A binder at this site has to cover exposed hydrophobic side chains where a β-strand meets a helix, while also accommodating the strand's polar backbone and the charged residues nearby. The target is a ubiquitin-like domain-containing protein from Bacillota, possibly a single domain of it, and the binder is a 126-residue nanobody.

Target sequence: MNEKMSINIEIPGINTTHNFLVPSDMSVSKITVLVLQTLMEEYPDAQGSKNENHMLIQESTGKALVQNCGLKQLGIVNGETLLLV

Starting nanobody: DVQLVESGGGLVQAGGSLRVSCAASGRTDSLVVMGWFRQAPGKEREFVAAIVLDDGKTYYADSVKGRFTISRDSAKNTVYLQMNSLKPEDTAVYYCAASLIFRSVSGYNEKGYHYWGQGTQVTVSS

Folding the sequences together gives this model.
């Protein structure tokens, strides 16, 4: 069973928030890549770096999410905001 | 690791109907949405319809609302586009697309789709 989760992605400095439906067991690293691919054409100036090594930070705790874990494994719940940095 | 194969395209008279299908294979249990885009000669590829695989919520381009219906099979590996009341303007190559994540406010944007089929030609004669 591959449960899906609704999360909000925020890009600091640009003050934009985007809601995504993602598989709850998809790794944080893969979510990050796919979110960037989805957003890059829309916001070409939004990426803080044109390069890699972006991460997701749980807004409520300020903690960077472990790259090889899924959101459900990390205790992320529907409607939470994750910062893309 | 996901392959999409379209079928069912062809030639049809204006006012007629046609059903195209898209079968997904490979690691399909991570797919969130499947949908259809189309590209007419000399035009940019445009969104047609999408369905969220788990809950069946559907989205349609304004140009096809009321005429086209997207659906999925019970195994959620195949989606269908039933095209009724076809017009010559519907002539295009129809592409199946699938996404591993979905952003509903921009589901019309092809950049939100991660796998694509080869396309099937639909030609509507007047």
């Amino acid at each position: 069973m591959n449960e899906k989760m609704s999360i909000n992605i925020e890009i600091p400095g640009i003050n934009t928030t985007h809601n995504f439906l993602v598989p709850s067991d998809m790794s944080v690293s893969k979510i990050t890549v796919l979110v960037l691919q989805t957003l890059m054409e829309e916001y070409p100036d939004a990426q803080g770096s044109k390069n890699e090594n972006h991460m997701l930070i749980q807004e409520s705790t300020g903690k960077a999410l472990v790259q090889n874990c899924g959101l459900k494994q990390l205790g992320i719940v529907n409607g939470e905001t994750l910062l893309l940095v | 690791d996901v392959q999409l194969v379209e079928s069912g395209g062809g030639l049809v008279q204006a006012g007629g109907s046609l059903r195209v299908s898209c079968a997904a294979s490979g690691r399909t249990d991570s797919l969130v949405v499947m949908g259809w885009f189309r590209q007419a000669p000399g035009k940019e590829r445009e969104f047609v319809a999408a369905i969220v695989l788990d809950d069946g919520k559907t989205y349609y381009a304004d140009s096809v609302k009321g005429r086209f219906t997207i659906s999925r099979d019970s195994a959620k590996n195949t989606v269908y586009l039933q095209m009724n009341s076809l017009k010559p303007e519907d002539t295009a190559v129809y592409y199946c697309a699938a996404s591993l994540i979905f952003r509903s406010v921009s589901g019309y944007n092809e950049k939100g789709y991660h796998y694509w089929g080869q396309g099937t030609q639909v030609t509507v004669s007047s």

All structures and effects on binding are computed rather than measured. Each mutant is compared with the parent sequence, the best design at that point, and every swap is in the binder.

S30D+I101K alters a CDR1 serine that hydrogen-bonds to target N2 and a CDR3 isoleucine nestled among target F20, V22, M26, L34 and V35. The pair is a heavy loser for predicted binding. The mutant cannot be placed reliably on the target. Burying a lysine charge among hydrophobic residues is the likely cost, although this mutant does not separate the swaps.

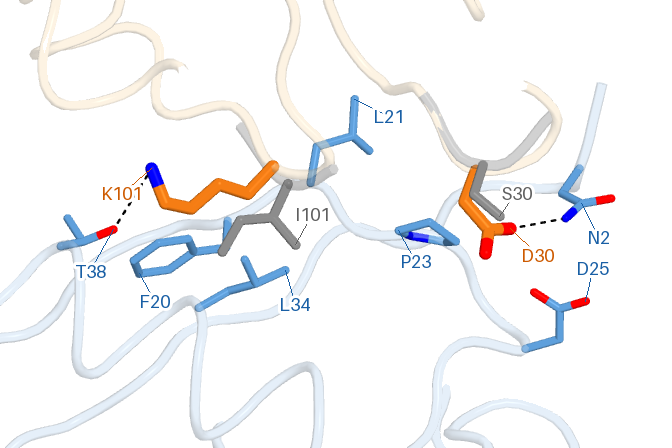
I101K and S30D near target N2, F20 and L34, with old side chains gray, new ones orange and target residues blue. Only one of the repeated predictions is pictured each time, with dashes for its possible hydrogen bonds; the description keeps to bonds found in a majority of the models.

L100I+F102H changes CDR3 neighbors: L100 rests on target L34, and F102 makes a backbone-to-backbone hydrogen bond with target L21. With these swaps, predicted binding is down versus the parent sequence. No dependable complex emerges. Either the branching of isoleucine or the polarity of histidine could unsettle the loop.

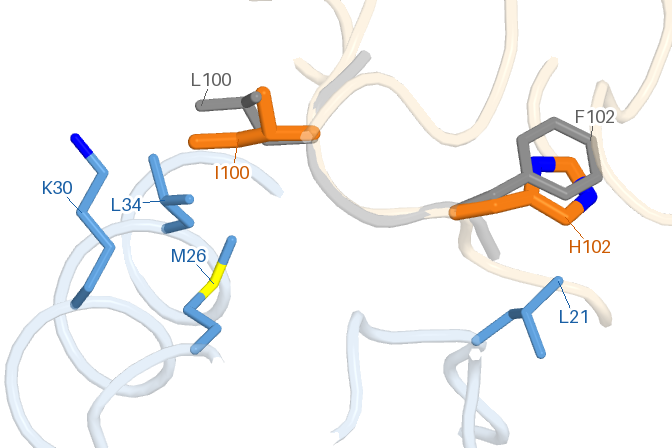
L100I and F102H with target L21, M26, K30 and L34.

D54I+H114N replaces a CDR2 aspartate salt-bridged to target K4 and a CDR3 histidine lying against target L34. Placed in the parent sequence, the swaps shift modelled binding unfavorably. The mutant's position is uncertain. Isoleucine cannot pair with a charge and asparagine offers less packing surface, so both may contribute.

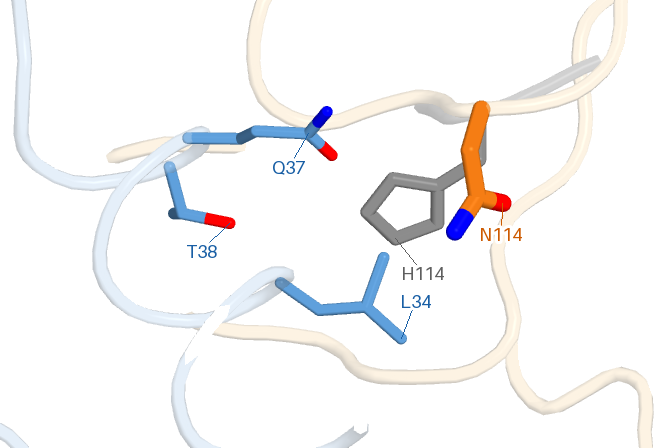
H114N beside target L34, Q37 and T38.

L31I reshapes a CDR1 residue that only grazes target K4. The swap counts as neutral for predicted binding and is not kept. Isoleucine makes the same marginal contact, suggesting that the interface is indifferent to branching here.

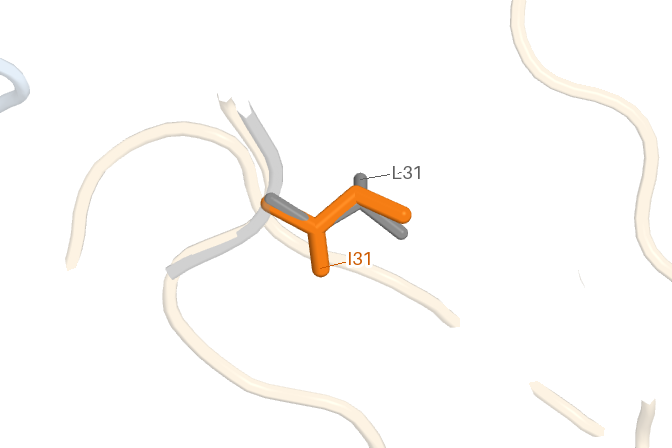
L31I, with no target residue close enough to draw.

V32F enlarges a CDR1 valine seated against target K4, L21 and P23. With V32F on the binder, computed binding falls. No reliable arrangement is found, perhaps because the ring exceeds the space that valine fills.

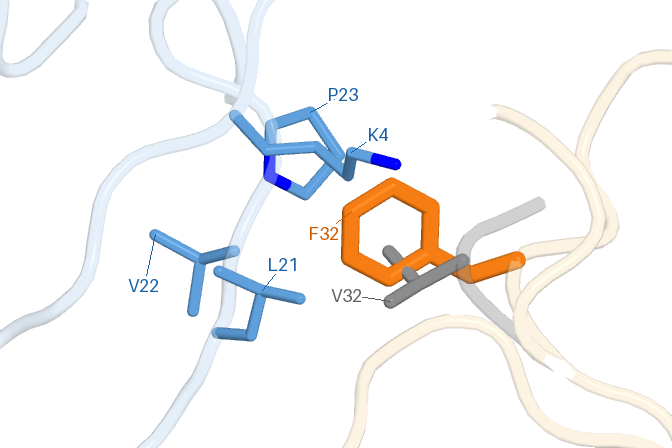
V32F with target K4, L21, V22 and P23.

I101V+R103S shortens two CDR3 side chains. I101 occupies the hydrophobic patch, while R103 hydrogen-bonds to target H18, lies along H18, F20 and L39, and forms a salt bridge with E42. Together the swaps shift predicted binding favorably, and the mutant becomes the parent sequence. V101 retains target F20, V22 and L34, and binder L100 now reaches target M26. S103 touches target F20 and hydrogen-bonds to the backbone of N19. Smaller residues may seat the loop better against the strand, outweighing the lost salt bridge, but neither swap can be credited alone.

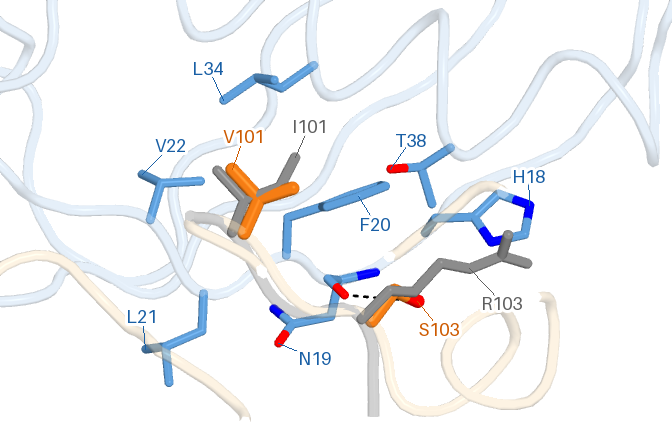
I101V and R103S with target H18, N19, F20, V22 and L34.

L31M+V52L varies peripheral residues in CDR1 and CDR2, which brush target K4 and L21, respectively. The combination is a loser for predicted binding. Both new side chains remain marginal, but the salt bridge from binder D54 to target K4 disappears, possibly through a small displacement of CDR2.

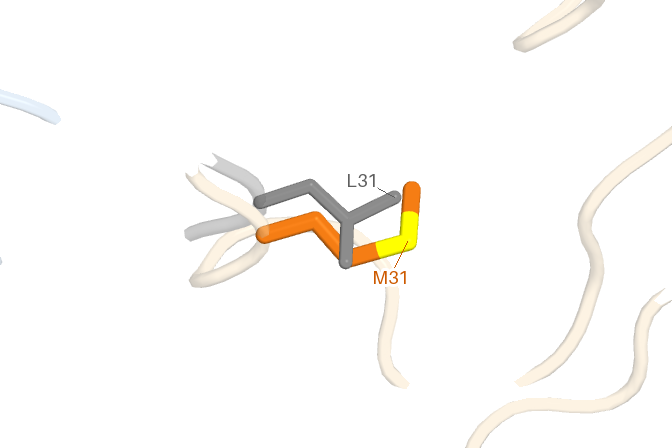
L31M, with no target residue within drawing range.

V101I+F102Y restores isoleucine where valine meets target F20, V22 and L34, and adds a hydroxyl to the residue paired with target L21. Modelled binding is down relative to the parent sequence. I101 adds target V35 and Y102 keeps the backbone bond, yet binder D54 loses its bridge to target K4. Extra bulk in CDR3 may tilt the binder, trading a distant contact for a local one.

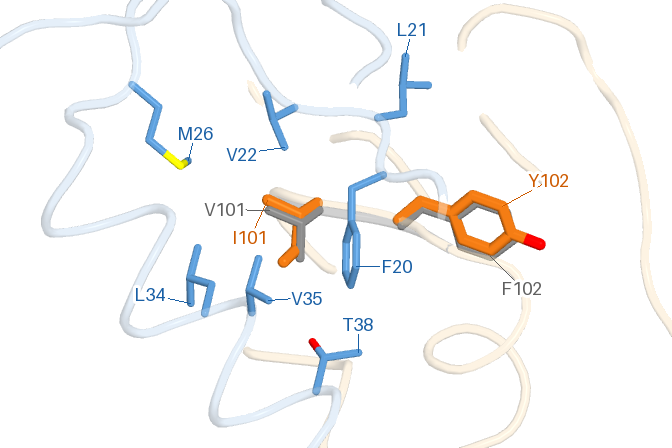
V101I and F102Y with target F20, L21, V22, L34 and V35.

F102P puts proline at the position whose backbone bonds to target L21. In the parent sequence, it shifts predicted binding very unfavorably. No credible complex results. Proline lacks an amide hydrogen and constrains the backbone, both of which probably oppose pairing with the target strand.

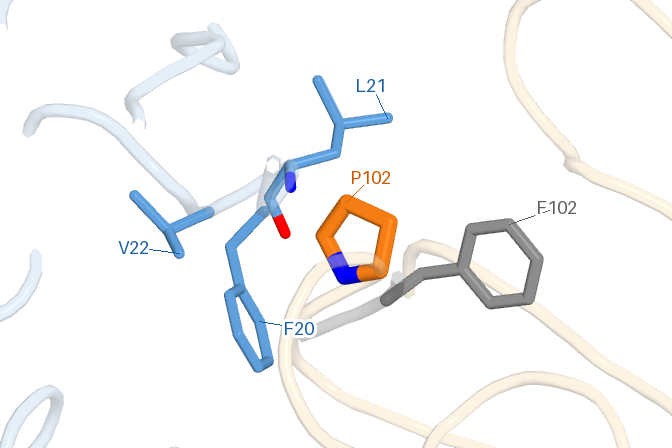
F102P laid onto the earlier design's pose, with target F20, L21 and V22.

V101W substitutes tryptophan for the valine contacting target F20, V22 and L34. It ranks as a loser for computed binding by a wide margin. The binder finds no well-defined position, which suggests that the patch, though hydrophobic, has no room for an indole.

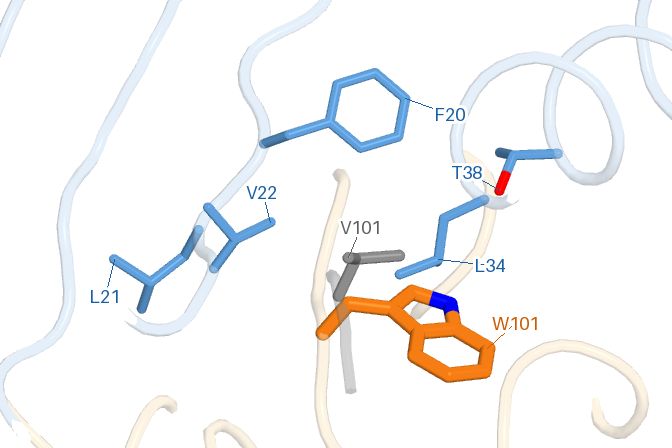
V101W with target F20, L21, V22, L34 and T38.

L100W introduces tryptophan where leucine lies against target M26 and L34. With this swap, predicted binding drops below that of the parent sequence. W100 keeps both partners and adds target K30, so the contacts do not explain the decline.

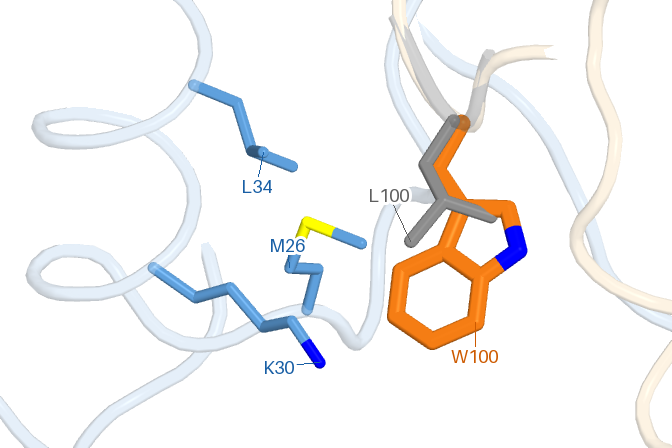
L100W beside target M26, K30 and L34.

F102L exchanges the aromatic ring for an aliphatic group at the residue backbone-bonded to target L21. The swap moves modelled binding sharply in the unfavorable direction, and the mutant has no trustworthy placement. Because leucine can make the same backbone bond, the ring itself appears to matter, perhaps by supporting the shape of CDR3.

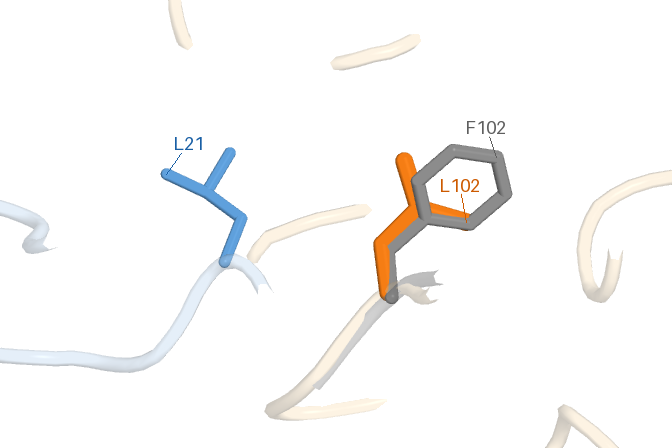
F102L next to target L21.

V32T+G112A puts a hydroxyl where V32 meets target K4, L21 and P23, and a methyl on a CDR3 glycine that skims target T38. The pair is neutral for predicted binding and is not carried forward. T32 keeps only target L21, while A112 settles against target T38, so a loss and a gain may cancel.

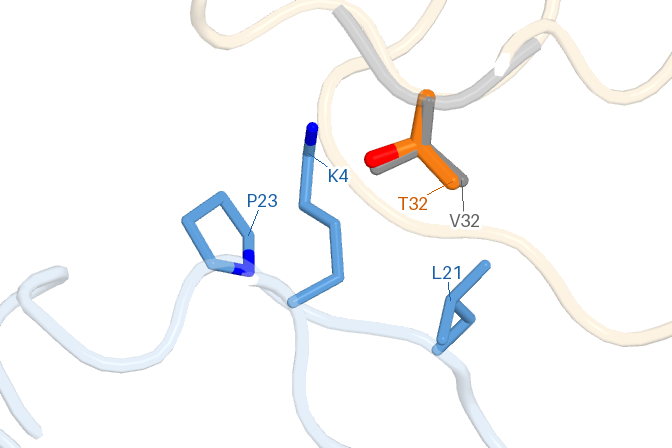
V32T with target K4, L21 and P23.

F102Y+S106N changes the backbone partner of target L21 and a CDR3 serine in faint contact with target F20, T38 and E42. With both on the binder, computed binding is down. Y102 preserves its bond, N106 rests on target T38, and binder D29 gains a backbone-to-backbone bond with target N2. These contacts do not account for the result. Tyrosine is suspect because both mutants carrying it fare worse, but neither isolates it.

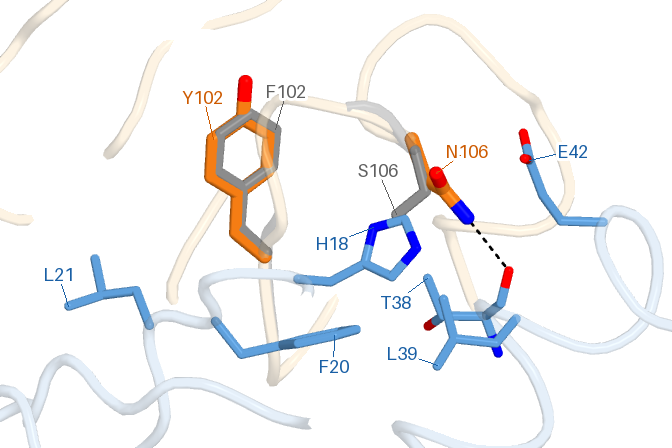
S106N and F102Y with target F20, L21, T38 and E42.

V105S replaces a CDR3 valine that leans on target H18. Placed in the parent sequence, it shifts predicted binding favorably and is retained. S105 hydrogen-bonds to that histidine, whose polar ring is probably better served by a hydroxyl than by methyl groups.

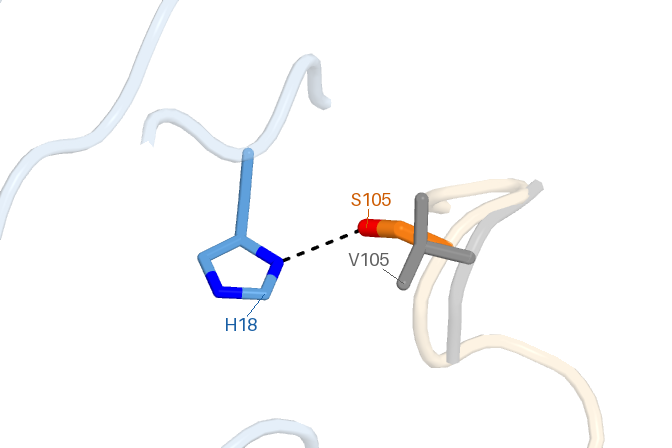
V105S beside target H18.

Y108T removes a CDR3 ring that has no persistent contact with the target. The swap rates as neutral for modelled binding, and the parent sequence stands. Threonine finds no steady partner either, consistent with a position outside the interface.

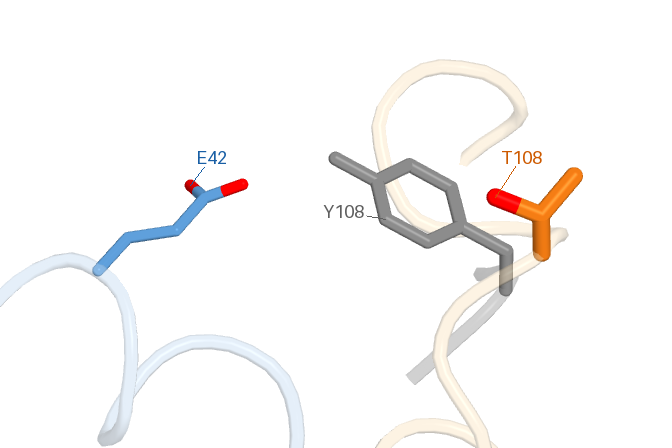
Y108T with target E42.

V32W+D54P alters the valine against target K4, L21 and P23 and the aspartate paired with target K4. Predicted binding is far below that of the parent sequence, and the complex is poorly defined. Tryptophan may crowd the site, as phenylalanine seems to, while proline removes the charge and could distort CDR2.

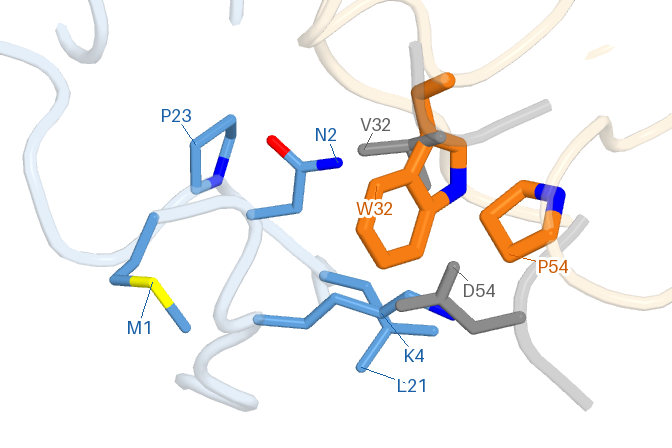
V32W and D54P with target M1, N2, K4, L21 and P23.

S30D places a carboxylate on a CDR1 residue that, in the current parent sequence, only brushes target K4 and P23. The swap shifts predicted binding favorably and is kept. D30 hydrogen-bonds to target N2 and sits against P23, plausibly securing CDR1 near the target's N-terminus. This points to I101K as the liability in S30D+I101K, although the backgrounds differ.

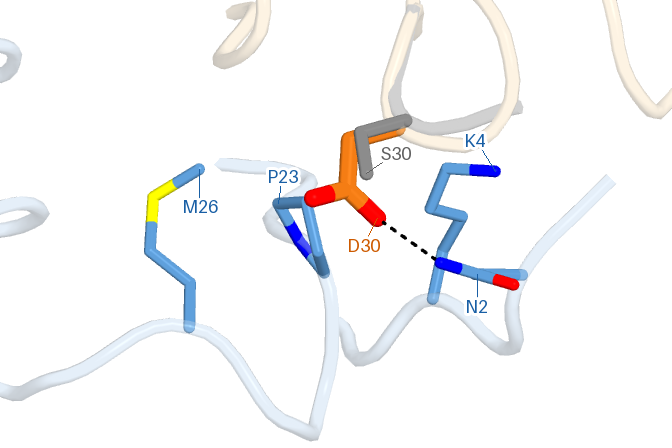
S30D with target N2, K4, P23 and M26.

The best design overall is S30D+I101V+R103S+V105S, with a confidently modelled interface and far better predicted binding than the starting nanobody.

Final sequence: DVQLVESGGGLVQAGGSLRVSCAASGRTDDLVVMGWFRQAPGKEREFVAAIVLDDGKTYYADSVKGRFTISRDSAKNTVYLQMNSLKPEDTAVYYCAASLVFSSSSGYNEKGYHYWGQGTQVTVSS

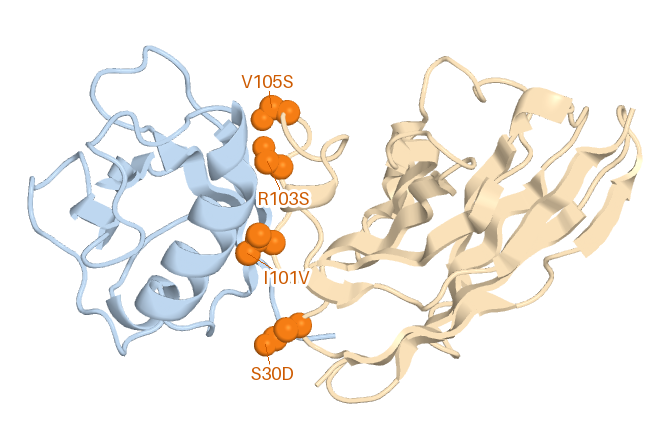
The final complex, with the target pale blue, the binder pale orange and side chains that differ from the start as orange spheres.

The predictions favor a CDR3 that pairs with the target strand and covers the adjacent hydrophobic patch with modestly sized side chains. Binder L100 meets target M26 and L34, binder V101 meets target F20, V22 and L34, and binder F102 bonds to the backbone of target L21, with phenylalanine preferred among the residues tried. Farther along the loop, small hydroxyl residues suit the polar surface: binder S103, S105 and S106 hydrogen-bond to the target's N19 backbone, H18 and E42, respectively. Binder K111 and H114 rest on the helix at target E41 and L34.

Near the target's N-terminus, the favored design uses the backbone of binder D29 and an aspartate at position 30 to engage target N2, keeps a compact residue at position 32, and pairs binder D54 with target K4. Binder positions 31 and 108 tolerate isoleucine and threonine, respectively, without gain. The predictions disfavor large aromatics at binder positions 32, 100 and 101, proline or leucine at 102 and, less certainly, a charge at 101 or swaps that cost D54 its salt bridge.